Target, the EngA-type G domain of the GTPase Der from Gloeothece citriformis: IKVAIVGRPNVGKSSLLNALTGENRAIVSPISGTTRDAIDMVVQRNEQQYRLIDTAGIRRKKNVEYGAEFFSINRAFKAIRRADVVLFVIDALDGITDQDLKLAGRISDEGRATVLVINKWDAVDKDSYTIYEYQKMLESRLYFMDWAEMIFVSALTGKRVEKILDLVDNATASHR

Starting design, a 73-residue helical minibinder: DRRARVRRRLRRVLAELQAIARSGRHRRTERPFQAAYYSARFLLRNLRRLDPERLREHDRQGRAIDRAARRVR

The site joined an acidic stretch of the target, D91 to D98, with the helix running through Y129 to R141. Binder helix 1 faced the aspartates with a row of arginines. Binder helix 2 laid Y38 along the target helix and set F42 between the two segments. All structures and binding effects described here were computed, and none was measured.

Design 1 combined R2Q+R9Y+F42Y, and its predicted affinity fell sharply. In the starting binder, R2 had formed salt bridges with target D91 and D94, R9 had hydrogen-bonded to the backbone of target D94 and I96, and F42 had nestled among target A92 to G95, Y134 and M137. The new complex could not be modelled reliably, and the loss could not be assigned to any one replacement.

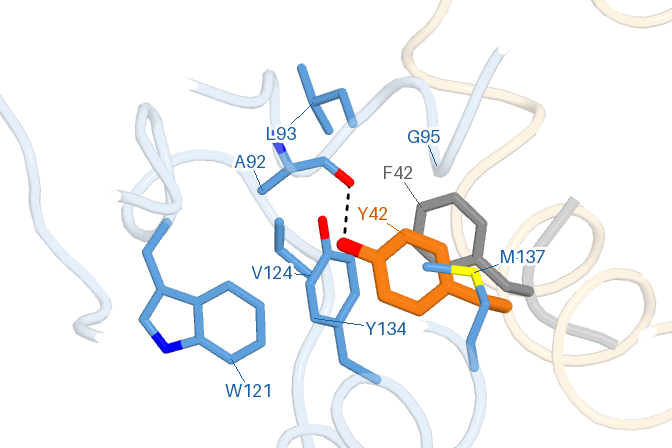
F42Y near target A92, L93, Y134 and M137, with the old side chain in gray, the new one in orange and target residues in blue. Each close-up shows one of several predicted models, with close polar atoms joined by dashes; some don't hold up in repeat predictions, and the text doesn't count them.

Carrying F42W, the modelled complex of design 2 appeared far less stable than the current lead, still the starting design. No dependable binding arrangement emerged. The larger indole may have been too bulky for the space phenylalanine had filled between target G95, Y134 and M137.

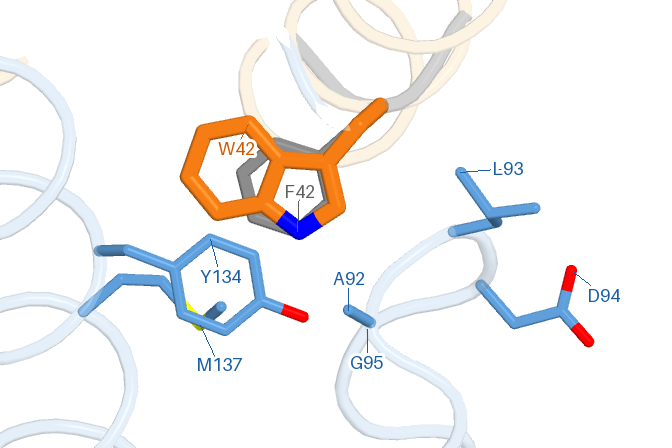
F42W with target A92 to G95, Y134 and M137, the old binder overlaid on the new pose.

The R41L form, design 3, was predicted to grip the target about as tightly as the current lead. On binder helix 2, leucine gave up the salt bridge to target E133 but still rested against that residue, suggesting that the charge pairing added little. The replacement was not kept.

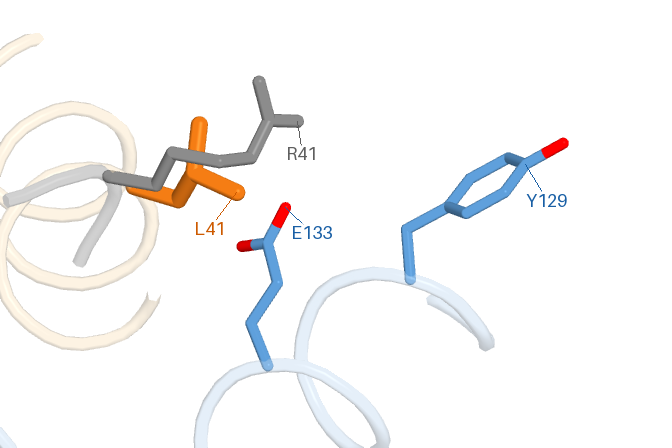
R41L beside target Y129 and E133.

When the binder carried A35G, in design 4, its predicted affinity rose. The alanine, on helix 2, had pressed against target S140 and hydrogen-bonded to it through the backbone, whereas glycine only grazed target S140 and R141. Elsewhere, binder E16 gained a salt bridge to target R141, and binder S39 gained a hydrogen bond to that arginine and contact with target M137. Removing the methyl group probably let the binder settle so that these side chains reached their partners. This became the current lead.

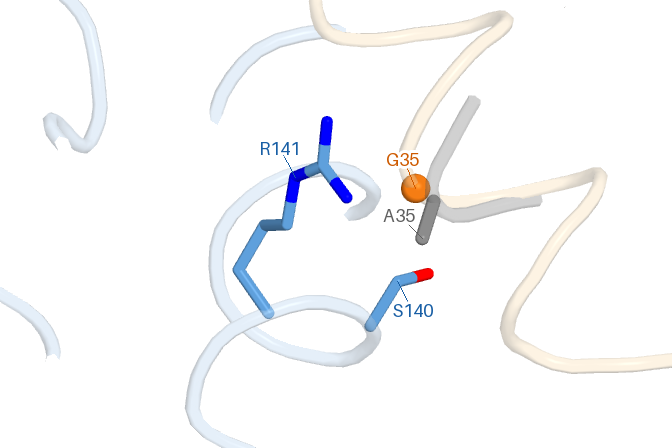
A35G opposite target S140 and R141.

With R31N+N46V+R70A added, the modelled complex of design 5 appeared far more stable than the current lead. On binder helix 2, R31 had leaned on target Y143, while the shorter, neutral asparagine met both S140 and Y143. Farther along, N46V exchanged a hydrogen bond to the backbone of target L93 for nonpolar packing, which suits a leucine. Binder position 70, on helix 3, made no lasting contact before or after. Binder G35 also gained a backbone hydrogen bond to target S140. A closer fit along helix 2 was a plausible cause, though no replacement could be credited alone. All three were carried forward in the current lead.

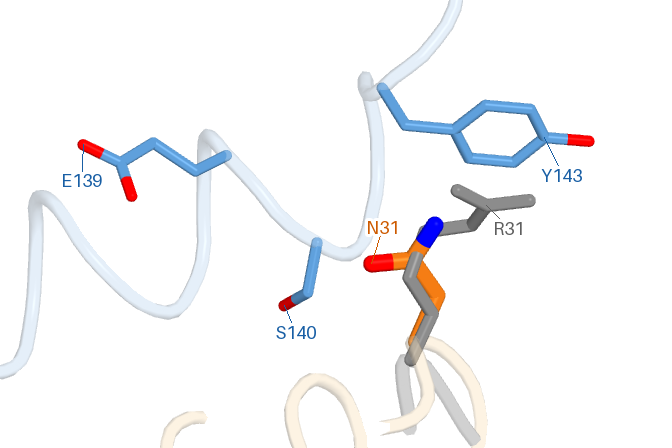
R31N near target E139, S140 and Y143.

The R9N+N31P+S39E form, design 6, was predicted to hold the target less tightly. Binder R9 had lain against target D94 and T97 and paired with the aspartate's charge, but asparagine scarcely reached D94. Proline at binder position 31 lost target Y143 and only brushed S140. Glutamate at binder position 39 gained a salt bridge to target R141, a hydrogen bond to the I96 backbone and contact with G95, while binder R2 lost its salt bridges. The new contacts evidently did not offset the combined costs, and the current lead stood.

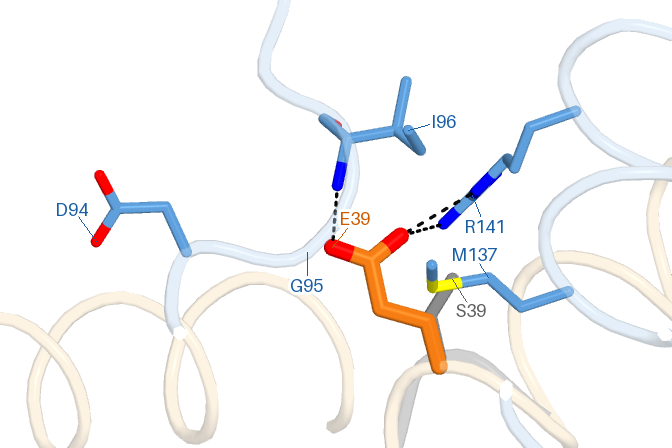
S39E among target G95, I96, M137 and R141.

With F42Y alone, in design 7, predicted affinity fell below that of the current lead. Phenylalanine had contacted target A92, V124, T130 and Y134. Tyrosine lost V124, picked up G95 and M137, and hydrogen-bonded to the A92 backbone. That bond may not have repaid the cost of stripping water from a hydroxyl and fitting it into a snug, largely nonpolar pocket.

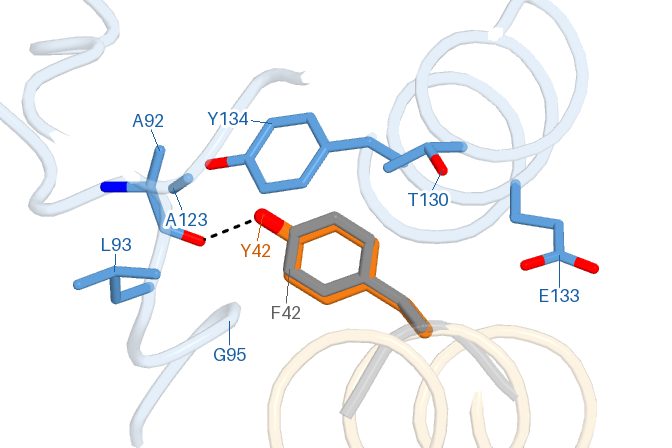
F42Y among target A92, G95, T130 and Y134.

Carrying R5G, the computed complex of design 8 appeared about as stable as the current lead. This helix 1 position lost its salt bridge to target D94, and binder R12 lost its own to target D98. Neither pairing seemed essential, perhaps because water competes well for surface charges. The current lead retained R5.

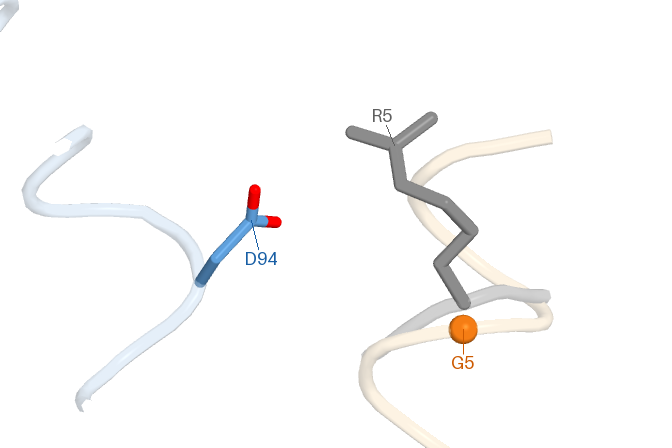
R5G opposite target D94.

The S39M form, design 9, had a weaker predicted grip than the current lead. On binder helix 2, methionine kept contact with target M137 and reached G95 and Y134, but gave up serine's hydrogen bond to R141. Binder R2 also moved from target D91 and D94 to D122. The design containing S39E had lost the same R2 pairings, so a long side chain here may have nudged the binder out of position.

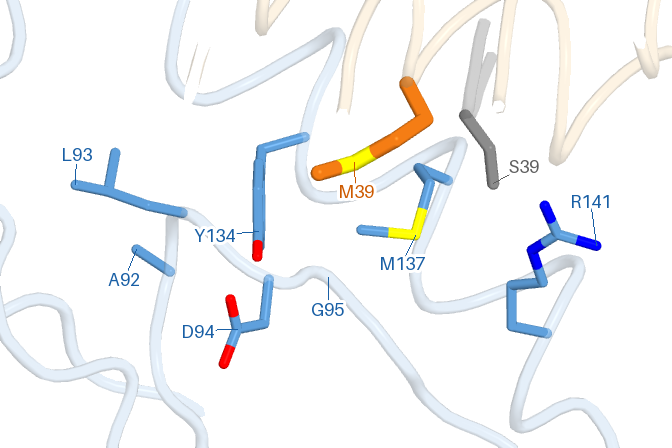
S39M among target G95, Y134, M137 and R141.

When the binder carried R41K, in design 10, its predicted affinity held roughly steady. Lysine stayed against target E133 without forming arginine's salt bridge, just as leucine had. That bridge again looked dispensable, and the current lead was unchanged.

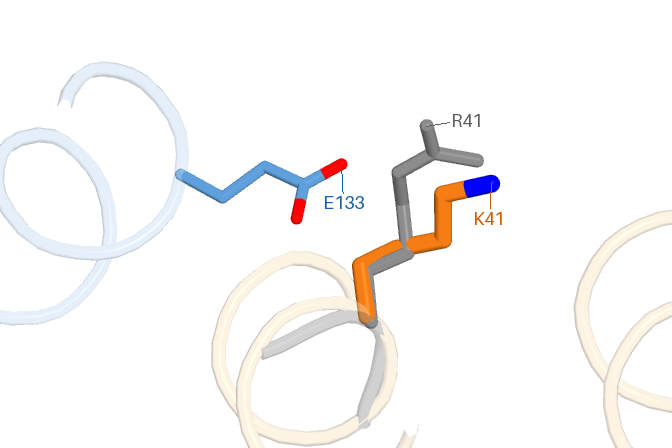
R41K beside target E133.

With F42V, the modelled complex of design 11 appeared far less stable than the current lead, and the binder could not be placed with any certainty. A short, branched valine probably could not span the pocket from target A92 to Y134. Together with the tryptophan and tyrosine results, this pointed to a site closely matched to phenylalanine.

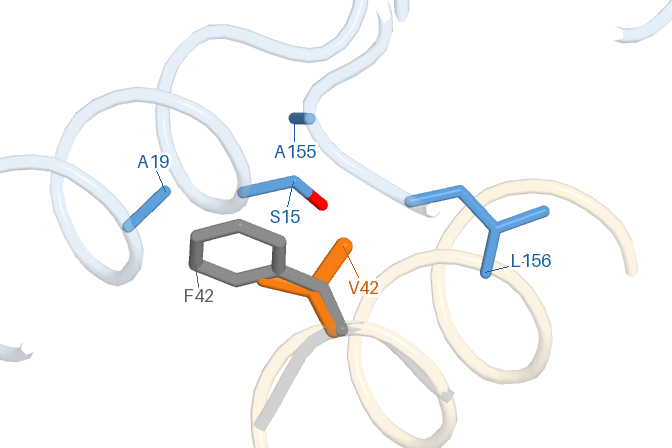
F42V with target S15, A19, A155 and L156, the old binder overlaid on the new pose.

The E16Q+N31L+R41Y form, design 12, was predicted to grip far less tightly. In the current lead, binder E16 had paired with target R141, binder N31 had met target S140 and Y143, and binder R41 had paired with target E133. Neutralizing the helix 1 glutamate may have contributed, but there was no trustworthy structure to inspect and the replacements could not be separated.

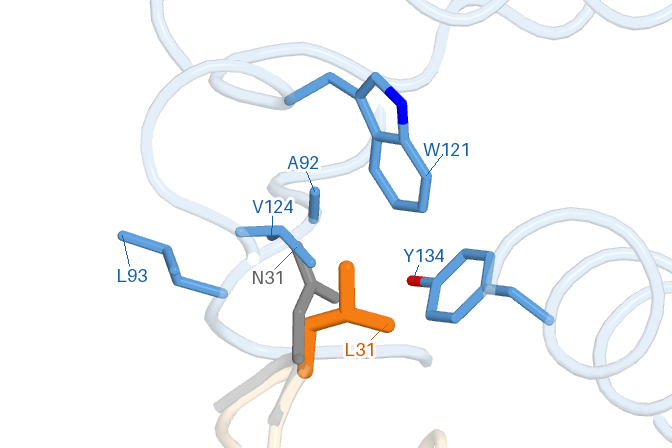
N31L with target A92, L93, W121, V124 and Y134, the old binder overlaid on the new pose.

Once the binder carried G35Q, in design 13, its predicted affinity dropped steeply. Glycine had sat close enough to hydrogen-bond to target S140 through its backbone, while the glutamine variant found no convincing placement. Since even alanine had fared worse than glycine, helix 2 seemed to have little room for a side chain here.

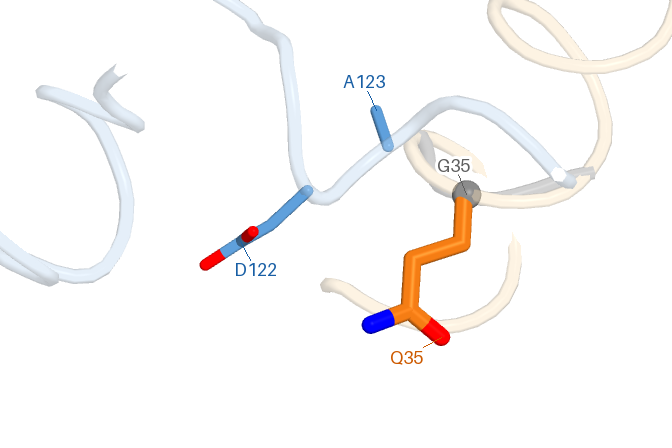
G35Q with target D122 and A123, the old binder overlaid on the new pose.

Carrying R2Q, the computed complex of design 14 appeared about as stable as the current lead. At the start of binder helix 1, glutamine still touched target L93 but lost the salt bridges to D91 and D94. It also removed a positive charge from beside target K120, which may have balanced the loss. The replacement was not adopted.

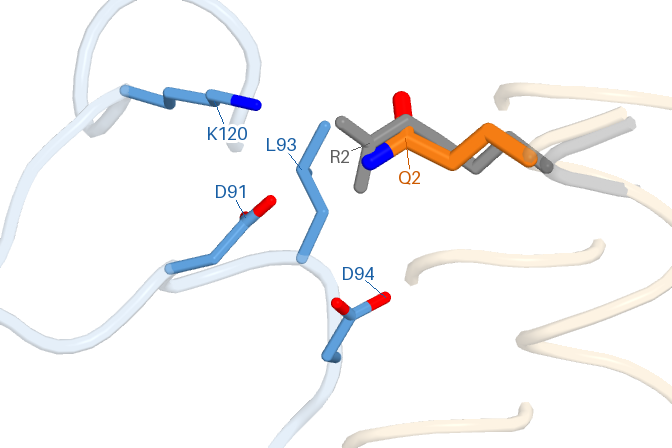
R2Q near target D91, L93, D94 and K120.

The R9Y form, design 15, was predicted to grip the target more tightly. On binder helix 1, arginine had formed a salt bridge with target D94 but lay close to the like charge of target R8. Tyrosine preserved the packing against target D94 and T97 and hydrogen-bonded to R8, while binder L43 gained contact with target D94. Turning a repulsion into a hydrogen bond probably outweighed the lost bridge. This became the current lead, although the same replacement had been part of the poorly faring design 1.

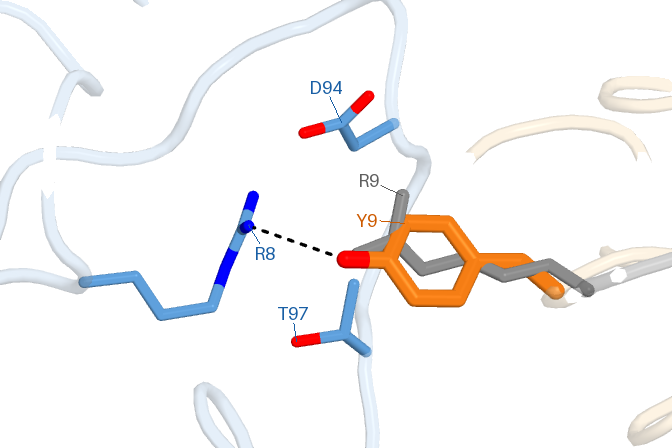
R9Y beside target R8, D94 and T97.

With Y38E, in design 16, predicted affinity fell far below that of the current lead. The tyrosine, on binder helix 2, had covered target Y132, E133, K136 and M137, and no reliable complex was obtained with glutamate. Losing the broad ring and bringing a negative charge near target E133 were both plausible causes.

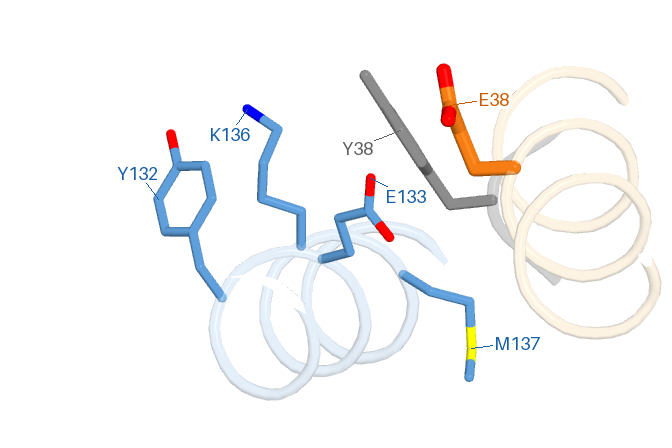
Y38E with target Y132, E133, K136 and M137.

The best overall was design 15, carrying R9Y+R31N+A35G+N46V+R70A. It was predicted to bind far better than the start, and its interface was modelled with confidence.

Its sequence: DRRARVRRYLRRVLAELQAIARSGRHRRTENPFQGAYYSARFLLRVLRRLDPERLREHDRQGRAIDRAAARVR

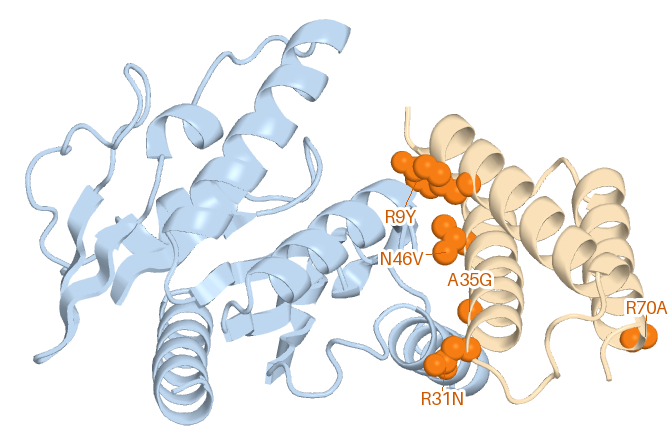
The whole final complex, with the target in pale blue, the binder in pale orange and side chains that differ from the start as orange spheres.

Overall, the predictions favored an interface carried by binder helix 2. They preferred phenylalanine at position 42, in the pocket lined by target A92, V124, Y134 and M137, and tyrosine at 38 along the target helix. Small residues suited the nearby binder positions: glycine at 35 against target S140, and serine at 39 near target R141, which also paired with binder E16. Binder N31 and V46 were favored as a group with A70. On helix 1, tyrosine at 9 suited the neighborhood of target R8 better than arginine, while the salt bridges of binder R2 and R5, like that of R41 on helix 2, could each be spared individually. The predictions argued against a larger, smaller or hydroxyl-bearing side chain at binder position 42, an acid at 38, and added bulk at 35 or 39.